# Designing a minibinder against Theileria tubulin-specific chaperone A

A lone tyrosine stood out on this site of Theileria tubulin-specific chaperone A, the only aromatic residue on a helical surface that mixed small nonpolar side chains with charged ones.

Target sequence: MEQEQTLHIKKGAIVRTMKEYSLYKKELQEAQSKFESVKATGEEHEVRAAMKILEESSAVLEDSKKRLTMIAMDLDQYMMEMMRTVEDSSDTMTDDTLFLECKSALEDLSRNHPEIEFRRS

The starting 69-residue minibinder: SVAEVEERLEQSESPSARIVRRYFVRGMRFAGGDPEAERVELEWLLPVMEERDDPDEEIIEALREAIEQ

Modelled complex:
């Protein structure tokens, strides 16, 4: 019961944060493209405005990367502790489906965002 | 209130407030105008602001008040 609720919370966190990270990657690409376009032909105030947006997008992406890394590490660590407890007690997990969904989420993260290093060992 | 949170985020010039504002805008869009979903997004956002190197206490208080309604 308590483990199931905790897994639900951690799964929600990683799914949402991974989605946000993907969107901020896209926003950075768009901000970079806009800056290059404006830099080539724009007036100085337009260039400064585009540069400020680019700096903001970069900062948000970097922040979301740090947060996603921490959330993934937290989920991974929690899952490893659950597996250790099951092996020690020879108990069967009460919700294998949720555990597998969390495992799949970490695999998706590794596949889609390999720059996120969330495993220590 | 949500409006007060938005106003304080827009008025702040701090680097943390600018980042948190981007999270706020995206979160409110995800909520789609549903008051309960908005509360969930604010609950998500509060620790993001609290954990900053340069937290803004006025924004934090506005977030806490909006969560309580």
């Amino acid at each position: 019961m308590e483990q199931e609720q905790t897994l639900h919370i951690k799964k929600g966190a990683i799914v949402r944060t991974m989605k946000e990270y993907s969107l901020y990657k896209k926003e950075l690409q768009e901000a970079q493209s806009k800056f290059e376009s404006v830099k080539a032909t724009g007036e100085e105030h337009e260039v400064r405005a585009a540069m400020k947006i680019l700096e903001e997008s970069s900062a948000v992406l970097e922040d979301s990367k740090k947060r996603l890394t921490m959330i993934a590490m937290d989920l991974d660590q929690y899952m490893m502790e659950m597996m250790r407890t099951v092996e020690d007690s020879s108990d069967t997990m009460t919700d294998d489906t949720l555990f597998l969904e969390c495992k799949s989420a970490l695999e998706d993260l590794s596949r889609n965002h390999p720059e996120i290093e969330f495993r220590r060992s | 209130s949500v409006a007060e949170v938005e106003e304080r985020l827009e008025q702040s010039e701090s680097p943390s407030a600018r980042i948190v504002r981007r999270y706020f805008v995206r979160g409110m869009r995800f909520a789609g105008g549903d008051p309960e979903a908005e509360r969930v997004e604010l609950e998500w956002l509060l620790p993001v602001m609290e954990e900053r190197d340069d937290p803004d206490e006025e924004i934090i208080e506005a977030l806490r008040e909006a969560i309580e309604q």

All structures here were computed, and the effect of each mutation was deduced from modelling rather than measured.

Initially, the binder's second helix laid R18, I19, R22, Y23 and R26 against the target, with E41, W44 and V48 joining from the third helix and R52 from a loop. Each step mutated the parent, the best design up to that point.

## Step 1: W44F

W44F was predicted to be harmful. The tryptophan had rested against target A13 and R16, and the smaller phenylalanine may have covered them less well. The variant could not be placed reliably.

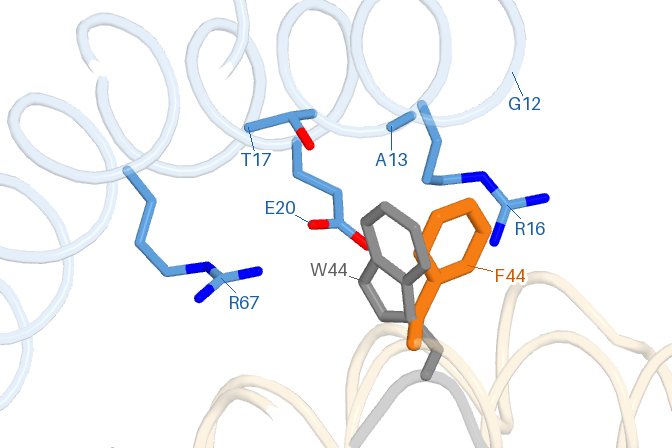
W44F near target A13, R16 and R67, with the old side chain gray, the new one orange and target residues blue. Each close-up shows one of several predicted models, with close polar atoms joined by dashes; the text follows the consensus of the predictions, so the two can differ.

## Step 2: E41R

With E41R, predicted affinity decreased sharply. Binder E41 had formed a salt bridge with target R16. The binding mode became uncertain, plausibly because attraction had turned into repulsion.

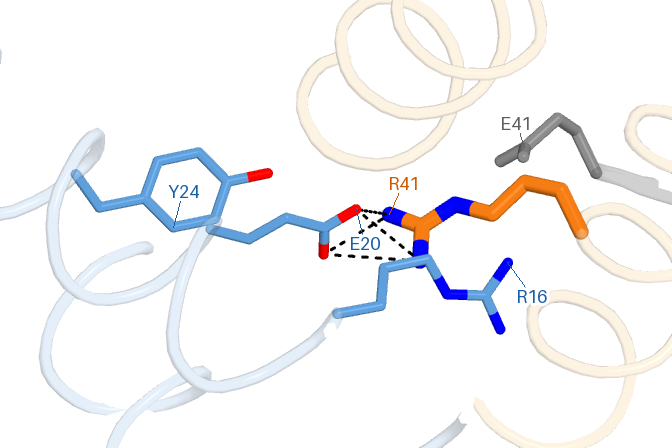
E41R with target R16, E20 and Y24.

## Step 3: I19V, R26E and E41F

This trio was expected to hurt badly. Binder I19 had touched target A59, V60 and D63, while R26 and E41 had paired with target E27 and R16. No dependable complex emerged. Both charge pairs were removed at once, so blame could not be assigned.

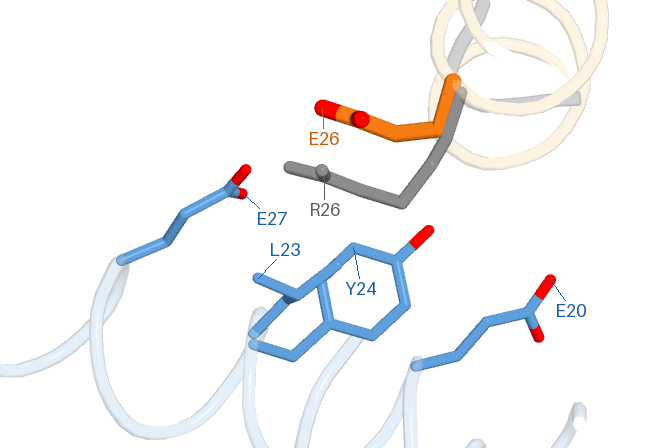
R26E, overlaid on the parent's pose, with target E20, L23, Y24 and E27.

## Step 4: R22K

R22K was predicted to destabilize the complex severely. The arginine had bridged target E27 and E56 while lying against V60. Lysine kept the charge but gave no convincing pose, suggesting that arginine's broad, branched tip was needed to span the two acids.

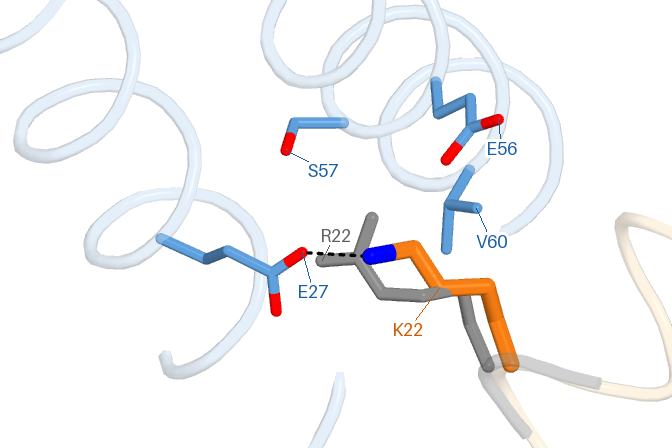
R22K with target E27, E56, S57 and V60.

## Step 5: E41V

E41V was predicted to be very harmful. Valine could not replace the salt bridge to target R16, and the binder's placement became unclear. Together with step 2, this suggested that the starting pose relied on that pairing.

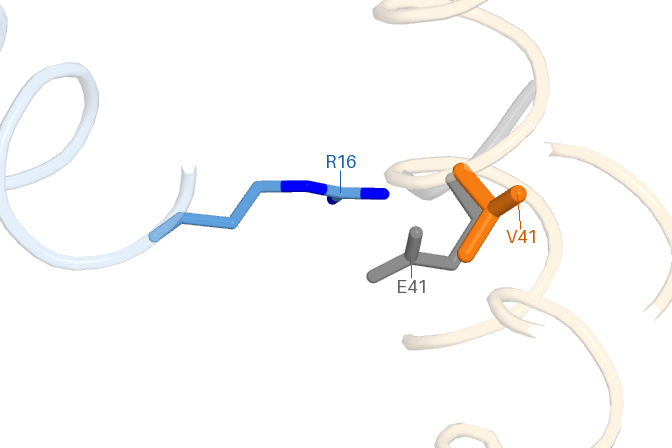
E41V, overlaid on the parent's pose, beside target R16.

## Step 6: Y23K

Predicted affinity increased greatly with Y23K, which became the new parent. The tyrosine had contacted target Y24, D63, S64 and R67, hydrogen bonding to D63 and the S64 backbone. Lysine instead lay against V60 and formed a salt bridge with D63.

The binder also shifted. Its R22 gained a hydrogen bond to target S57 and its F30 reached K19, while its R52 lost a salt bridge to D63 and its W44 left R16. The bulky ring may have been holding the helix in a less favorable position.

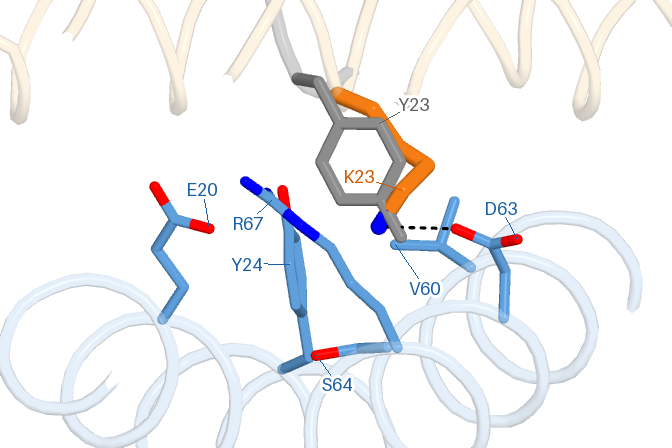
Y23K with target Y24, V60, D63, S64 and R67.

## Step 7: R18Q, A37E and R52K

Together, these mutations were expected to hurt greatly. Binder R18 had paired with target E56, despite sitting near the positive K52, whereas A37 and R52 only grazed the target. Losing that salt bridge was one possible reason no trustworthy pose appeared.

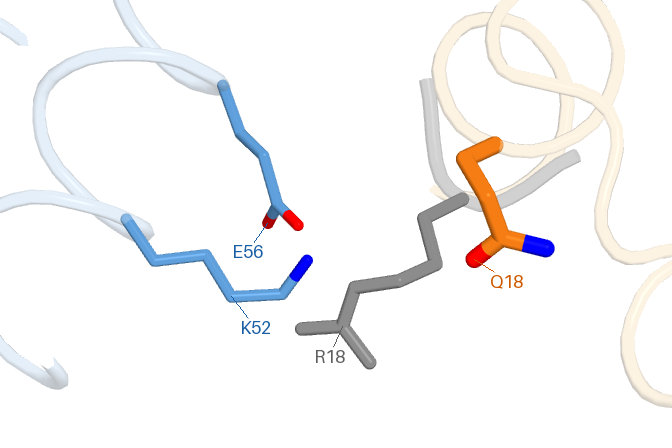
R18Q with target K52 and E56.

## Step 8: R18H, F30I and A37V

Predicted affinity fell steeply with this set. It replaced both the arginine paired with target E56 and the phenylalanine covering target R16, K19, E20 and L23. Either loss might explain the unresolved binding mode.

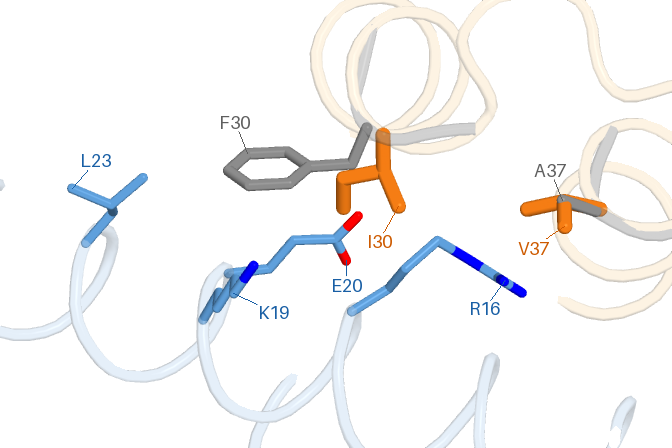
F30I and A37V, overlaid on the parent's pose, with target R16, K19, E20 and L23.

## Step 9: K23R, R26A and E41K

This combination was predicted to be strongly destabilizing. In the parent, binder K23 paired with target D63, R26 with E27, and E41 now with R67. The variant, which had no reliable pose, removed the long R26 side chain and reversed the charge facing R67; both could have contributed.

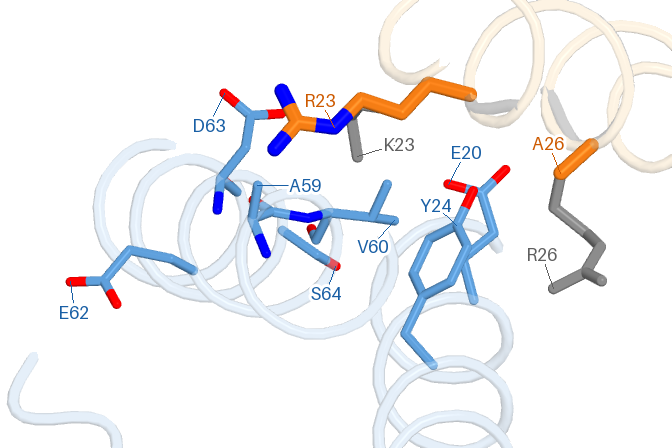
K23R and R26A, overlaid on the parent's pose, with target E20, Y24, V60 and D63.

## Step 10: I19L, R22V and K23M

These three were predicted to be very harmful. All sat around target V60, and the variant could not be docked with confidence. R22V was a likely suspect, since valine could not reproduce the bonds to target E27 and S57, and even lysine had fared poorly there.

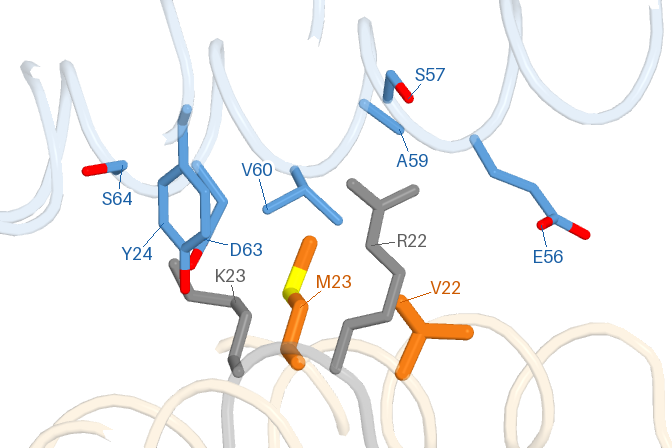
R22V and K23M with target Y24, E56, S57, V60 and D63.

## Step 11: I19V, K23L and V40D

This set was predicted to stabilize the complex and was carried forward. Binder V19 still touched target A59 and V60. Leucine at binder position 23 gave up the D63 salt bridge but added packing against target Y24, while D40 only brushed R16 and R67.

Elsewhere, binder R22 regained its salt bridge to target E56 and made a backbone hydrogen bond with Y24, and R18 moved clear of K52. Leucine may have suited the nonpolar surface of Y24 and V60, though no mutation was tested alone.

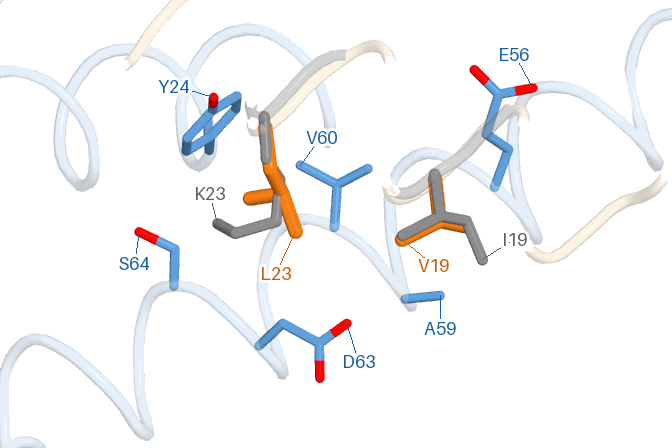
K23L and I19V with target Y24, A59, V60 and D63.

## Step 12: F30H

F30H was expected to hurt. Phenylalanine had lain across target K19, E20 and L23. Histidine added a hydrogen bond to E20 but lost L23, suggesting that nonpolar coverage was worth more here.

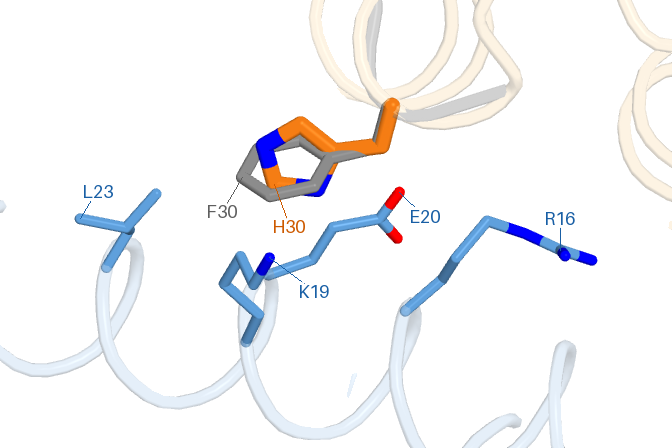
F30H with target R16, K19, E20 and L23.

## Step 13: G27S, F30L and E41D

Predicted affinity decreased with these mutations. Binder S27 gained a hydrogen bond to target E20, and D41 kept the salt bridge to R67. However, binder L30 touched R16 and E20 while losing target K19 and L23. As in step 12, reduced coverage of that leucine may have mattered.

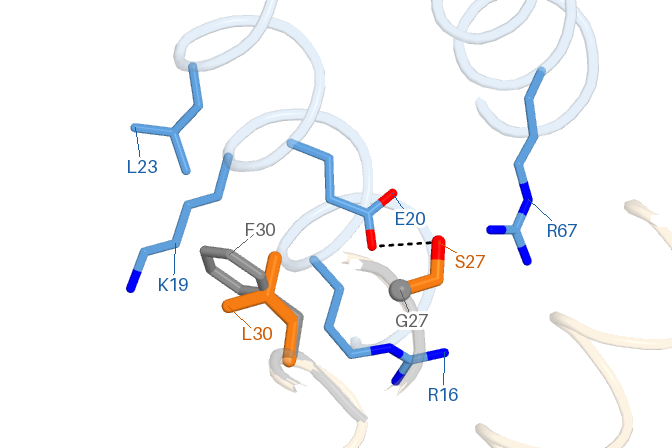
F30L and G27S with target R16, K19, E20 and L23.

## Step 14: E6L, R8A and E41Q

This trio was predicted to be helpful and became the parent. Binder positions 6 and 8, in the first helix, had no lasting target contact before or after. E41 had paired with target R67 but sat near the negative E20; glutamine gave up both the attraction and the repulsion.

With the binder shifted and D40 available near R67, an acid at 41 was perhaps no longer needed. The distant mutations could also have contributed.

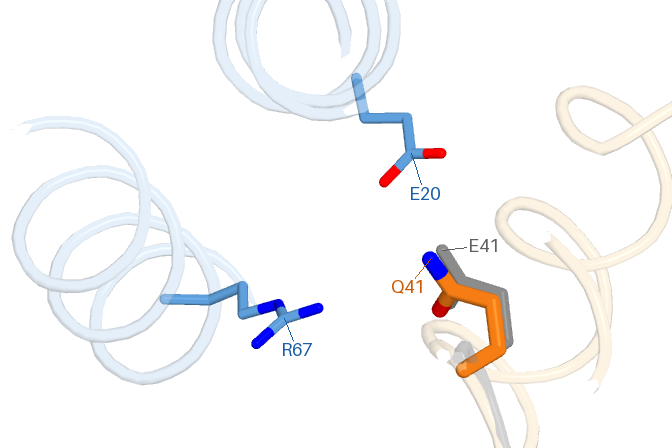
E41Q with target E20 and R67.

## Step 15: L23M, R26N and A37V

These mutations were predicted to destabilize the complex greatly. Binder M23 lost contact with target Y24. N26 hydrogen bonded to that tyrosine but gave up arginine's salt bridge to E27 and its packing on target E20 and L23. Binder R22 also lost its backbone hydrogen bond with Y24. New packing between binder V37 and target R16 apparently could not compensate.

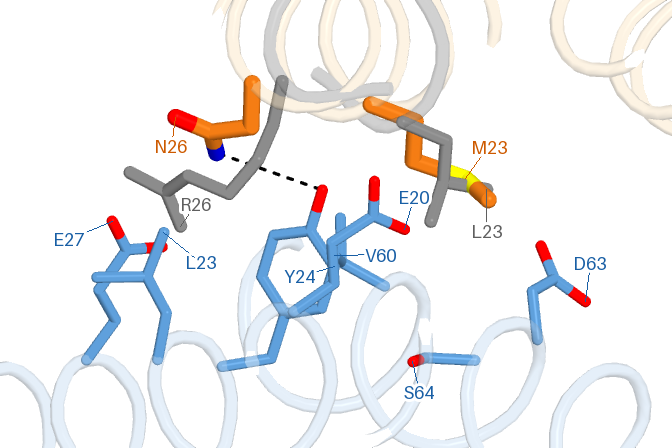
R26N and L23M with target E20, L23, Y24, E27, V60 and D63.

## Step 16: R29K

R29K was predicted to be harmless but no real gain, so the parent stayed. Neither side chain made steady contact with the target, although binder E36 newly touched target I9.

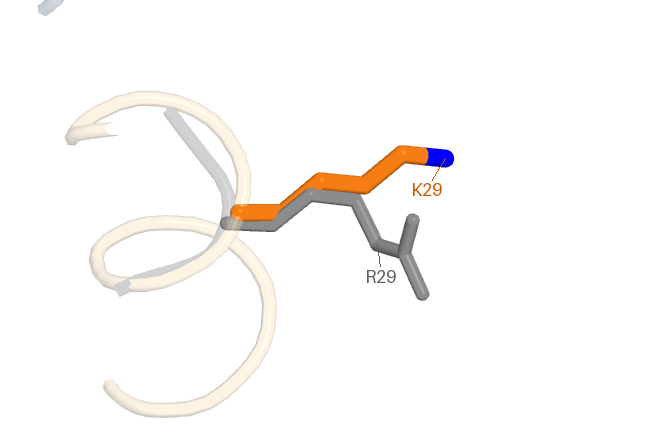
R29K, with no target residue close enough to be drawn.

## What the target wants

The best design came from step 14 and carried E6L, R8A, I19V, Y23L, V40D and E41Q. Its interface was modelled with confidence, and its predicted affinity was far above that of the start.

Final sequence: SVAEVLEALEQSESPSARVVRRLFVRGMRFAGGDPEAERDQLEWLLPVMEERDDPDEEIIEALREAIEQ

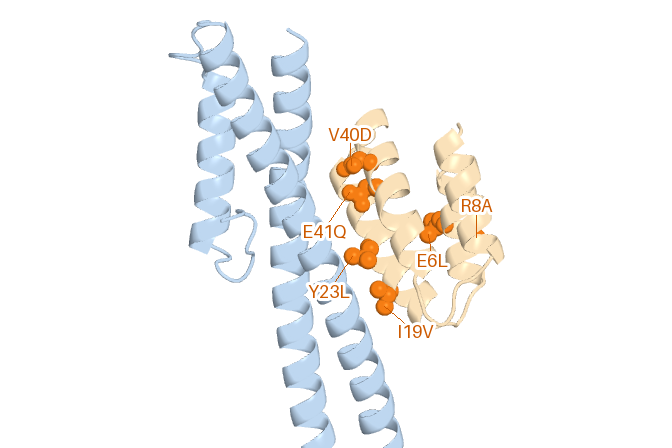
The final complex, with the target pale blue, the binder pale orange and mutated side chains as orange spheres.

The predictions favored a helix presenting arginines to the target's acids: binder R18 to E56, R22 to E27 and E56, and R26 to E27. The evidence was clearest at 22, where even lysine fell short; 18 and 26 changed only alongside other positions.

Among those arginines, the favored design placed nonpolar side chains: valine at 19 on target A59 and V60, leucine at 23 on Y24 and V60, and phenylalanine at 30 across target K19, E20 and L23. At the edge, binder D40 and W44 met target R67, and binder R52 paired with D63.

The predictions argued against tyrosine at binder position 23, shortening the arginines, or shrinking the rings at 30 and 44. Position 41 depended on context: glutamate was favored while it faced target R16, but the best design had neutral glutamine there, near E20.